# Remodelling a nanobody interface on RidA

The target is the bacterial enamine deaminase RidA, and the binder is a 120-residue nanobody.

Target sequence: MERRSYAVADGTYAQAAEIREPRRLLFVSGQVPADAEGEVPAGFRDQCALAWRNVGAQLEAAGMAYEHLVKVTVYLARREDRELAREVRQQVLGRLAHPPALTVVVVEIYDGAWLLEIEAIAAA

Starting nanobody: QVQLVESGGGLVQAGGSLRLSCAASGFDLDFRVVAWYRQAPGKQRELVAAISIRDTTNYADFVKGRFTISRGNAKNTVYLQMNSLSVEDTAVYYCATTAGRGPDAEVHYWGQGTQVTVSS

Structure prediction before any mutation:
Amino acid sequence: MERRSYAVADGTYAQAAEIREPRRLLFVSGQVPADAEGEVPAGFRDQCALAWRNVGAQLEAAGMAYEHLVKVTVYLARREDRELAREVRQQVLGRLAHPPALTVVVVEIYDGAWLLEIEAIAAA
Amino acid sequence: QVQLVESGGGLVQAGGSLRLSCAASGFDLDFRVVAWYRQAPGKQRELVAAISIRDTTNYADFVKGRFTISRGNAKNTVYLQMNSLSVEDTAVYYCATTAGRGPDAEVHYWGQGTQVTVSS
């Protein structure tokens, strides 16, 4: 598989991500900020970290890692959380050799306790 | 820049113990599968232990309950506690981040290694 990321901004996302001849595509359902027992942390930072950890767990189950991400979509319940979401994403991903394409939007999420949801696509 | 730095190696008598540390910069180890590998002179690098994102652990058969992998609280650090060491444990030990806990997992980042020498 060949990868290219265009116009990389901060090491965690690109304006476009190109993949050629992947052998596997992984579609990660929207990950919510709940643990295996269904518990949801009170604050946004902990919810955001948990949602990212849940993305990582799905990647690991497929023998992949955050380094395999090609597209990420972050759904936020509140506009005020966008800067903290960026901070947590940078802590989780670090500087990637091939950052994914990224969309972040504010939407109404169907459980009022969830301050965010993260879906993703990975390739290997 | 992502960097993994091992420490805690050294010379120890057979039967003794060492605690290896792996410190990361540039990203948070709590969001990675972390593994320890070792390489003895003339041998291939081999998996020793791994810890998943959800803290499930995996150990090579030769460990036989002597080693424990764990995450350090709030220090961005992973440890390998090595007890009941024998001469056969002499090797350079490497910290790594991987795509899974198994011996066939893809490795994304390697540390520089720390030498462990067990004398009889």
């Amino acid at each position: 598989m060949e990868r290219r990321s265009y116009a990389v901004a901060d090491g965690t996302y690109a304006q476009a991500a190109e993949i050629r001849e992947p052998r596997r595509l992984l579609f990660v359902s929207g990950q919510v900020p709940a643990d295996a027992e269904g518990e949801v942390p009170a604050g946004f930072r902990d919810q955001c970290a948990l949602a990212w950890r849940n993305v990582g767990a799905q990647l690991e189950a497929a023998g992949m890692a955050y380094e395999h991400l090609v597209k990420v979509t972050v759904y936020l319940a509140r506009r005020e959380d966008r800067e903290l979401a960026r901070e947590v994403r940078q802590q989780v991903l670090g500087r990637l050799a091939h950052p994914p394409a990224l969309t972040v939007v504010v939407v109404e999420i169907y459980d009022g306790a969830w301050l965010l949801e993260i879906e993703a696509i990975a390739a290997a | 820049q992502v960097q993994l730095v091992e420490s805690g190696g050294g010379l120890v008598q057979a039967g003794g113990s060492l605690r290896l540390s792996c410190a990361a910069s540039g990203f948070d180890l709590d969001f990675r599968v972390v593994a320890w590998y070792r390489q003895a002179p003339g041998k291939q690098r081999e998996l020793v232990a791994a810890i998943s994102i959800r803290d499930t652990t995996n150990y090579a058969d030769f460990v036989k309950g002597r080693f424990t992998i764990s995450r350090g609280n709030a220090k961005n650090t992973v440890y390998l506690q090595m007890n009941s060491l024998s001469v056969e444990d002499t090797a350079v030990y490497y910290c790594a981040t991987t795509a899974g806990r198994g011996p066939d997992a893809e490795v994304h980042y390697w540390g520089q290694g720390t030498q462990v020498t067990v004398s009889s």

All structures and effects on binding here are computational predictions, not measurements. Numbering runs sequentially along each chain and follows no antibody scheme.

The nanobody sits on a largely helical face of RidA. In CDR1, F31 lies among target A49, W52, R53, Y66 and V92, while its neighbour R32 pairs with target E67. Binder D28, D30 and V33 meet target Q91, R53 and E60, respectively. CDR2 lays I53 and R54 along the target stretch from R53 to E60. In CDR3, A99, R101, E106 and H108 meet target M64, E60, H68 and E67, in that order. This design is our first reference, meaning the best so far, on which each new design is built and against which it is judged.

## Design 1: F31E

Following F31E, predicted binding is greatly reduced. The phenyl ring of the reference lies against target W52, Y66 and V92, where a carboxylate would probably pay heavily for shedding its water. The variant cannot be placed reliably, so its own contacts are unknown.

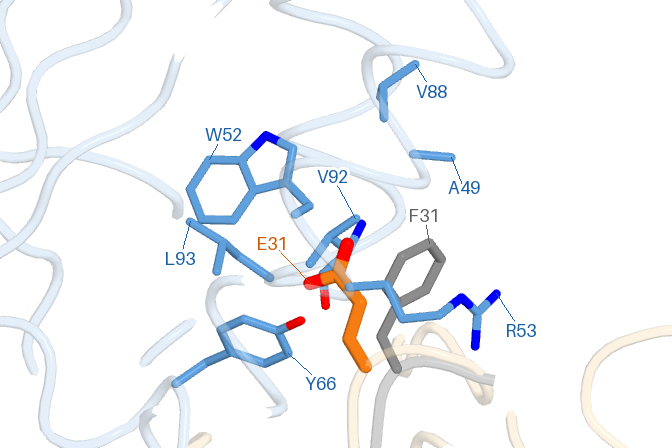
F31E laid onto the reference pose near target W52, Y66 and V92, with the old side chain gray, the new one orange and target residues blue. Here and below, any dashes link polar atoms that lie close in one sampled model; the text goes by what most predictions agree on, which may be fewer bonds.

## Design 2: G100Y

Under G100Y, the interface is expected to weaken. The glycine only grazes target E60, and the variant has no dependable pose. There may be too little room for a ring, or this CDR3 may prefer a flexible backbone.

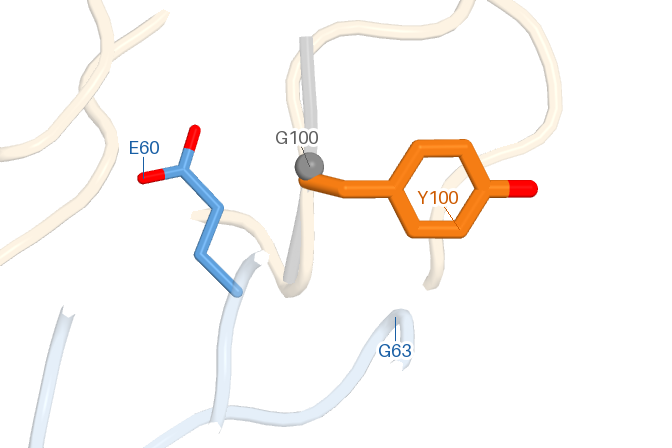
G100Y beside target E60 and G63.

## Design 3: F31I

With F31I introduced, computed affinity falls. Isoleucine keeps the position hydrophobic, but a branched side chain presumably cannot reproduce the broad face that phenylalanine offers target W52 and Y66. Where it actually settles is uncertain.

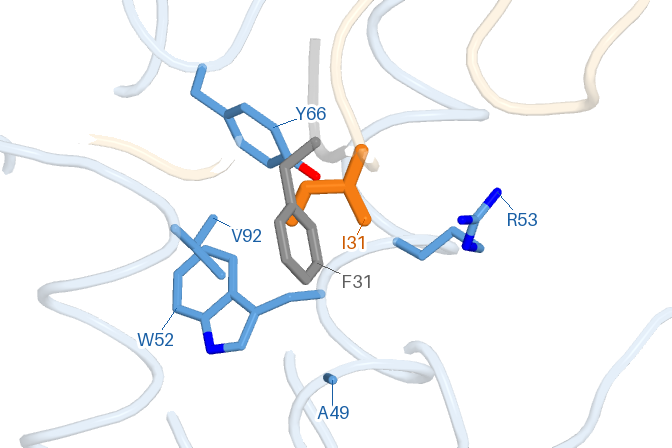
F31I among target A49, W52, R53, Y66 and V92.

## Design 4: F31A

Next is F31A, and the result is predicted to be a far looser binder than the reference. No reliable pose emerges, but a methyl group could hardly span the space between target W52, Y66 and V92. That alanine fares worse than isoleucine suggests that nonpolar volume matters here.

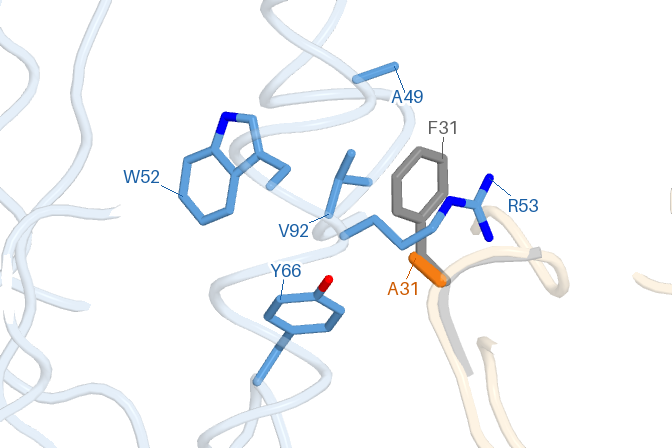
F31A laid onto the reference pose, with target W52, Y66 and V92.

## Design 5: A99R

As long as A99R is included, the binder is expected to underperform the reference badly. The small alanine rests on target M64, and a long, charged arginine probably cannot be accommodated there. This is inferred from the reference, since the variant's placement is unresolved.

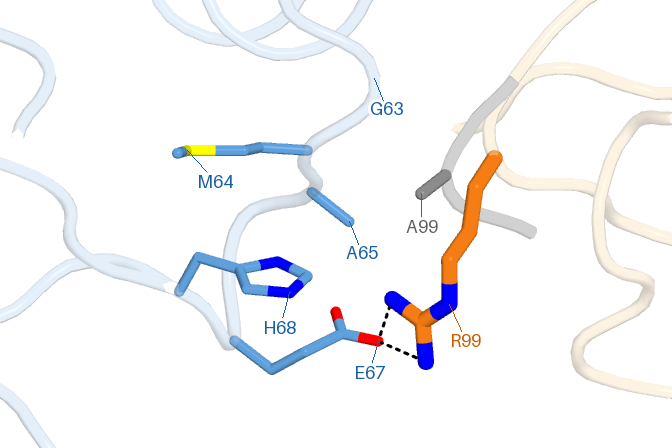
A99R near target G63, M64, A65, E67 and H68.

## Design 6: E106H

Following E106H, modelled binding is reduced. The glutamate hydrogen-bonds to target H68, and an imidazole may be a poorer partner for that histidine than a carboxylate is. The new pose is too uncertain to confirm this.

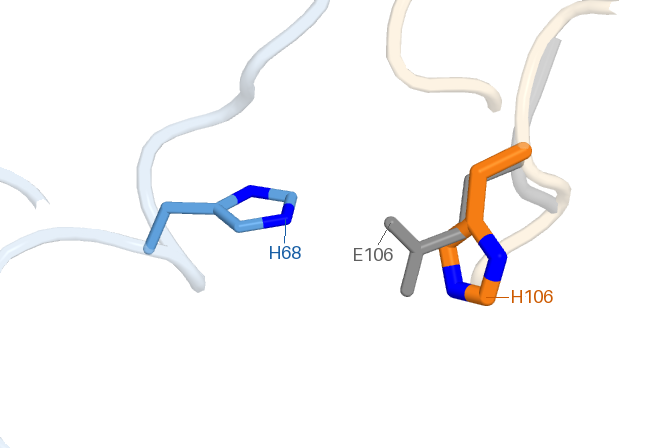
E106H with target H68.

## Design 7: A99Q and H108K

Under A99Q and H108K together, the predicted interface becomes much weaker. The original residues lean on target M64 and E67, respectively. Lysine looks a natural partner for that glutamate, yet the variant finds no convincing position. Crowding by glutamine would echo A99R, but neither replacement can be blamed individually.

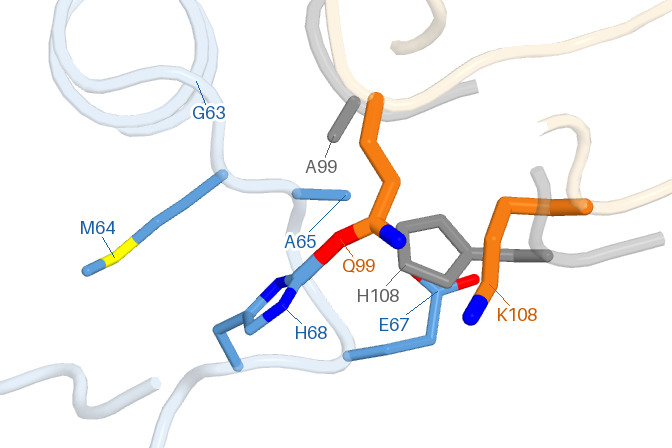
A99Q and H108K alongside target M64, A65, E67 and H68.

## Design 8: I53Y and R101Y

With I53Y and R101Y introduced, predicted affinity falls. In the reference, binder I53 sits against target R53 and G56, and binder R101 forms a salt bridge with target E60. A tyrosine might be too bulky so close to the helix, but with two changes and no trustworthy pose, the cause remains open.

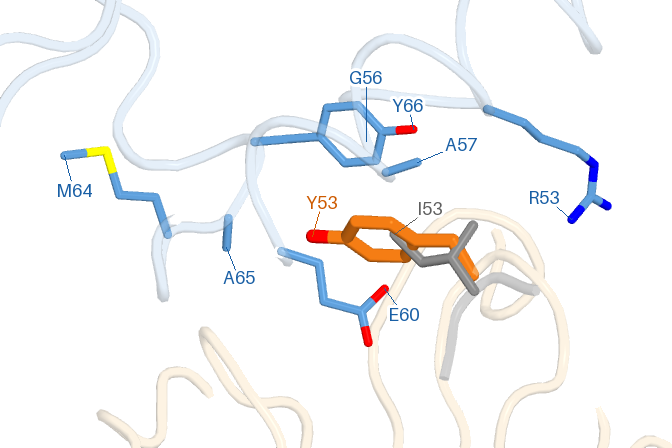
I53Y near target R53, G56, A57 and E60.

## Design 9: R101T

Here the replacement is R101T, and the nanobody is predicted to bind far more tightly than the reference. The salt bridge to target E60 disappears, and threonine only brushes that residue, so the contacts do not explain the gain. Perhaps the ion pair repays too little of the cost of desolvating and ordering an arginine, or threonine suits the loop better. This design becomes the reference.

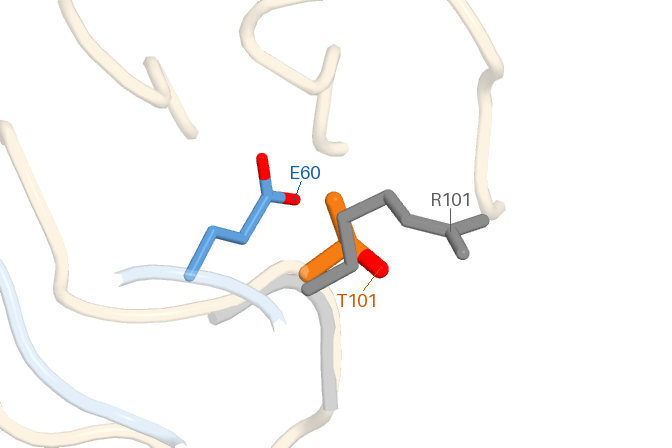
R101T beside target E60.

## Design 10: H108F

Carrying H108F, the binder is expected to track the reference closely. Histidine contacts target E67, whereas phenylalanine also reaches target A65 and H68. The wider footprint brings no clear benefit, and the reference keeps its histidine.

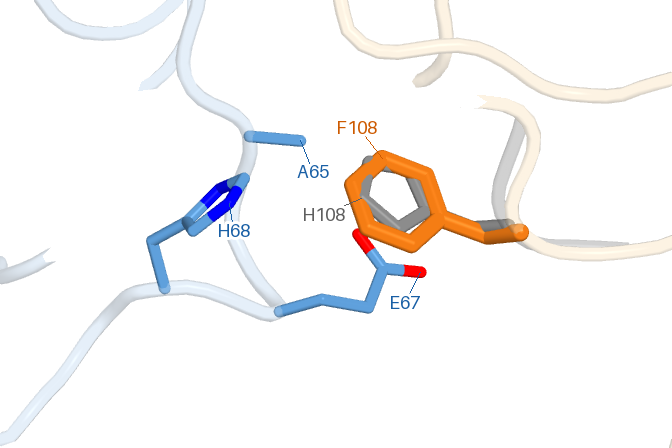
H108F with target A65, E67 and H68.

## Design 11: G100N

Following G100N, computed binding is sharply reduced. Asparagine keeps the glancing contact with target E60 and adds another with target G63, which hardly accounts for such a loss. Glycine allows backbone angles that other residues find costly, so strain in this version of CDR3 is one possibility.

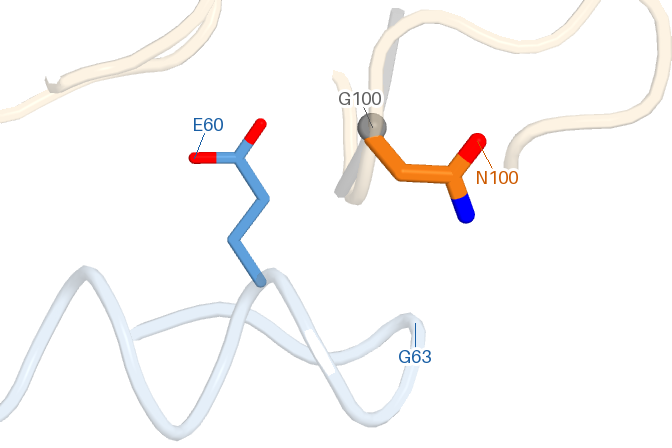
G100N near target E60 and G63.

## Design 12: R32Y

Under R32Y, the modelled interface becomes much weaker. Tyrosine still lies against target Y66 and hydrogen-bonds to the backbone of target V92, but the salt bridge to target E67 and the bond to the target L93 backbone are gone. Arginine probably suits this spot because it combines positive charge with several donors. A new contact between binder H108 and target A65 does not compensate.

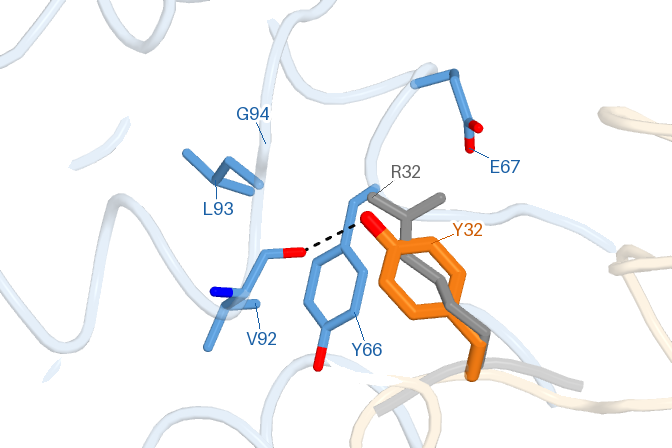
R32Y among target Y66, E67, V92 and L93.

## Design 13: F31L and R54K

With F31L and R54K introduced, predicted affinity falls steeply, and the complex cannot be modelled with confidence. Leucine removes the ring that sits by target W52 and Y66. Lysine replaces an arginine that hydrogen-bonds to target N54 and rests on target A57. The earlier F31 replacements make leucine a suspect, though R54K is never tested alone.

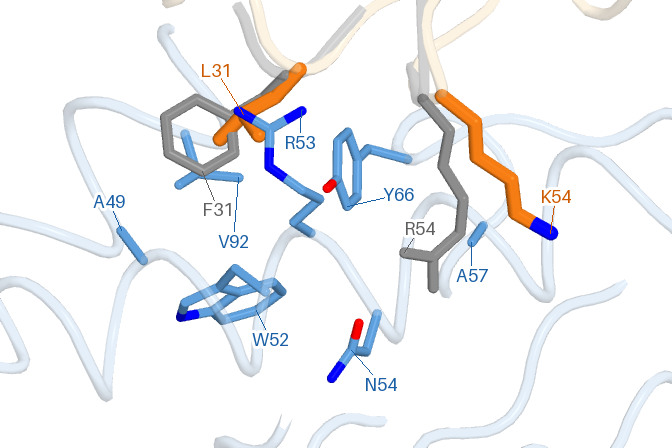
F31L and R54K with target W52, N54, A57, Y66 and V92.

## Design 14: A99T and H108M

This design combines A99T with H108M, and it is computed to be a tighter binder than the reference. Threonine contacts target G63 as well as M64, methionine spreads across target A65, E67 and H68, and binder Y109 now meets target E67. A flexible methionine may mould itself well to this surface, although this design alone cannot separate the two replacements. Both join R101T in the new reference.

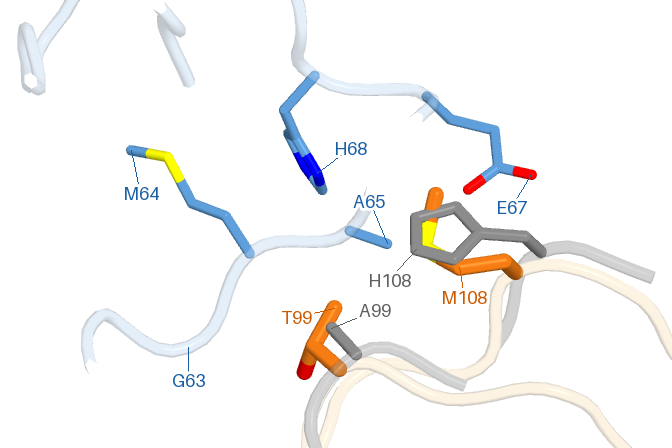
A99T and H108M beside target G63, M64, A65, E67 and H68.

## Design 15: T99A

With T99A included, the binder is predicted to stay level with the reference. The restored alanine touches target G63 and M64 just as threonine does, which points to H108M as the main source of the preceding gain. Since phenylalanine reaches the same target residues as methionine without benefit, the quality of the fit probably matters more than its extent. The reference retains T99.

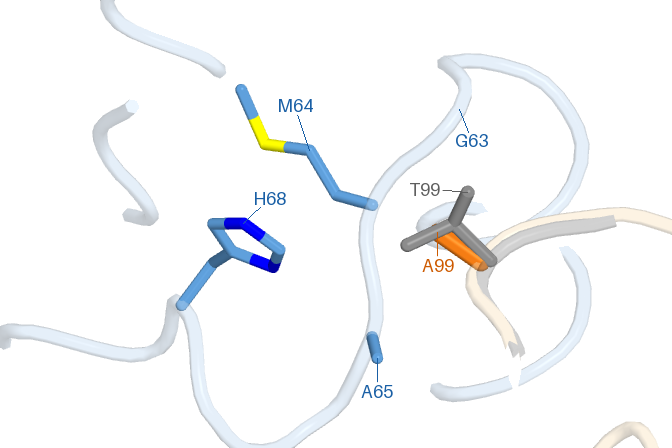
T99A near target G63, M64, A65 and H68.

## Design 16: G100N

Following G100N on the current reference, predicted binding is essentially unaltered. Asparagine again just skims target E60 and G63, so the contacts cannot explain the contrast with design 11. The binder now carries T99 and M108, which may help the loop tolerate the change. Glycine stays in the reference.

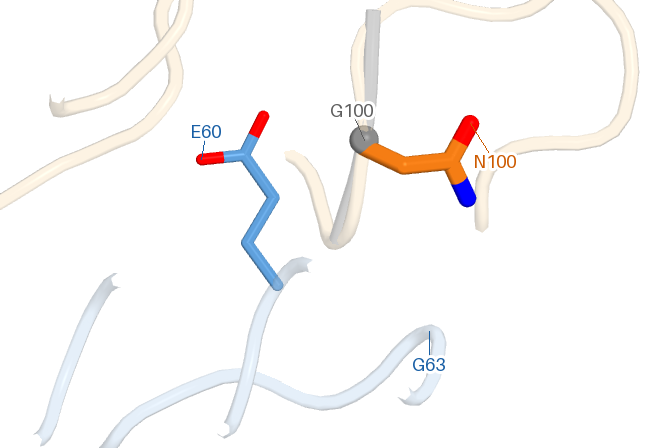
G100N with target E60 and G63.

## Design 17: D30Y

Under D30Y, the interface is predicted to become stronger. Aspartate holds target R53 only through a backbone hydrogen bond. Tyrosine preserves that bond, adds another and lies against the arginine, as aromatic rings often do. Nearby, binder D55 gains a salt bridge to target R53, and binder F31 gains a backbone hydrogen bond to target Y66 and a contact with target Q91. The benefit plausibly comes from this whole patch seating more closely, and Y30 is carried forward.

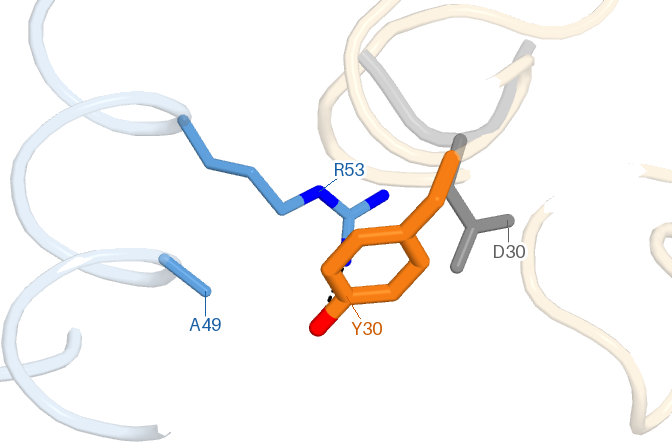
D30Y beside target A49 and R53.

## Design 18: T99V

With T99V introduced, modelled affinity falls. Valine covers target G63 and M64 as threonine does, and binder Y109 even gains a hydrogen bond to target E67, so the contacts offer no explanation. Given that alanine is tolerated, the added methyl is a likelier problem than the missing hydroxyl. T99 remains.

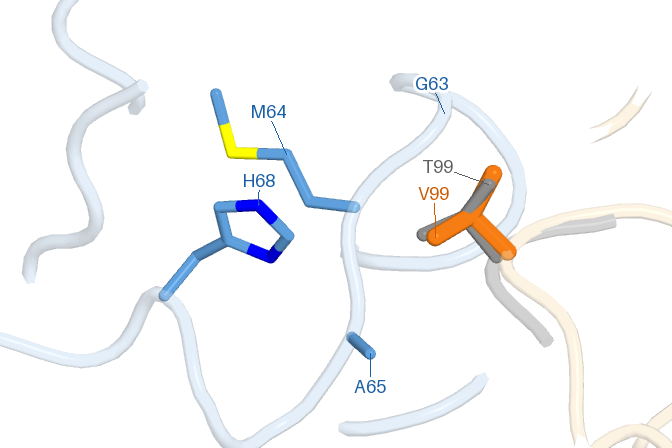
T99V near target G63, M64, A65 and H68.

## What this surface of RidA asks of a binder

The best design overall is design 17, which carries D30Y, A99T, R101T and H108M. It has a confidently modelled interface and is predicted to bind far better than the starting nanobody.

Final sequence: QVQLVESGGGLVQAGGSLRLSCAASGFDLYFRVVAWYRQAPGKQRELVAAISIRDTTNYADFVKGRFTISRGNAKNTVYLQMNSLSVEDTAVYYCATTTGTGPDAEVMYWGQGTQVTVSS

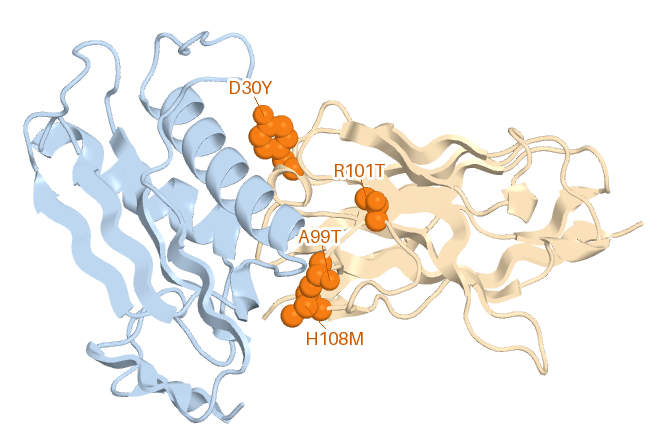
The final complex, with RidA pale blue, the nanobody pale orange and the side chains changed by D30Y, A99T, R101T and H108M as orange spheres.

The predictions favor a binder anchored by CDR1. Position 31 wants phenylalanine against target W52, Y66 and V92, and position 32 wants arginine to link target E67 with the backbone of target V92 and L93. Tyrosine at position 30 adds a hold on target R53. In CDR2, I53 and R54 are reasonable to keep, although neither is varied alone.

In CDR3, the predictions favor alanine or threonine at 99, threonine over arginine at 101, and methionine at 108 across target A65, E67 and H68. Glycine is the safest choice at 100, where tolerance of asparagine depends on the surrounding sequence. Glutamate is preferred to histidine at 106 in the starting design, though its bond to target H68 is absent from the final interface.

They argue against small, branched or acidic side chains at binder position 31, tyrosine at 32 or 100, and arginine or valine at 99. Nor do they reward every attractive contact: the largest predicted gain comes with giving up the salt bridge to target E60.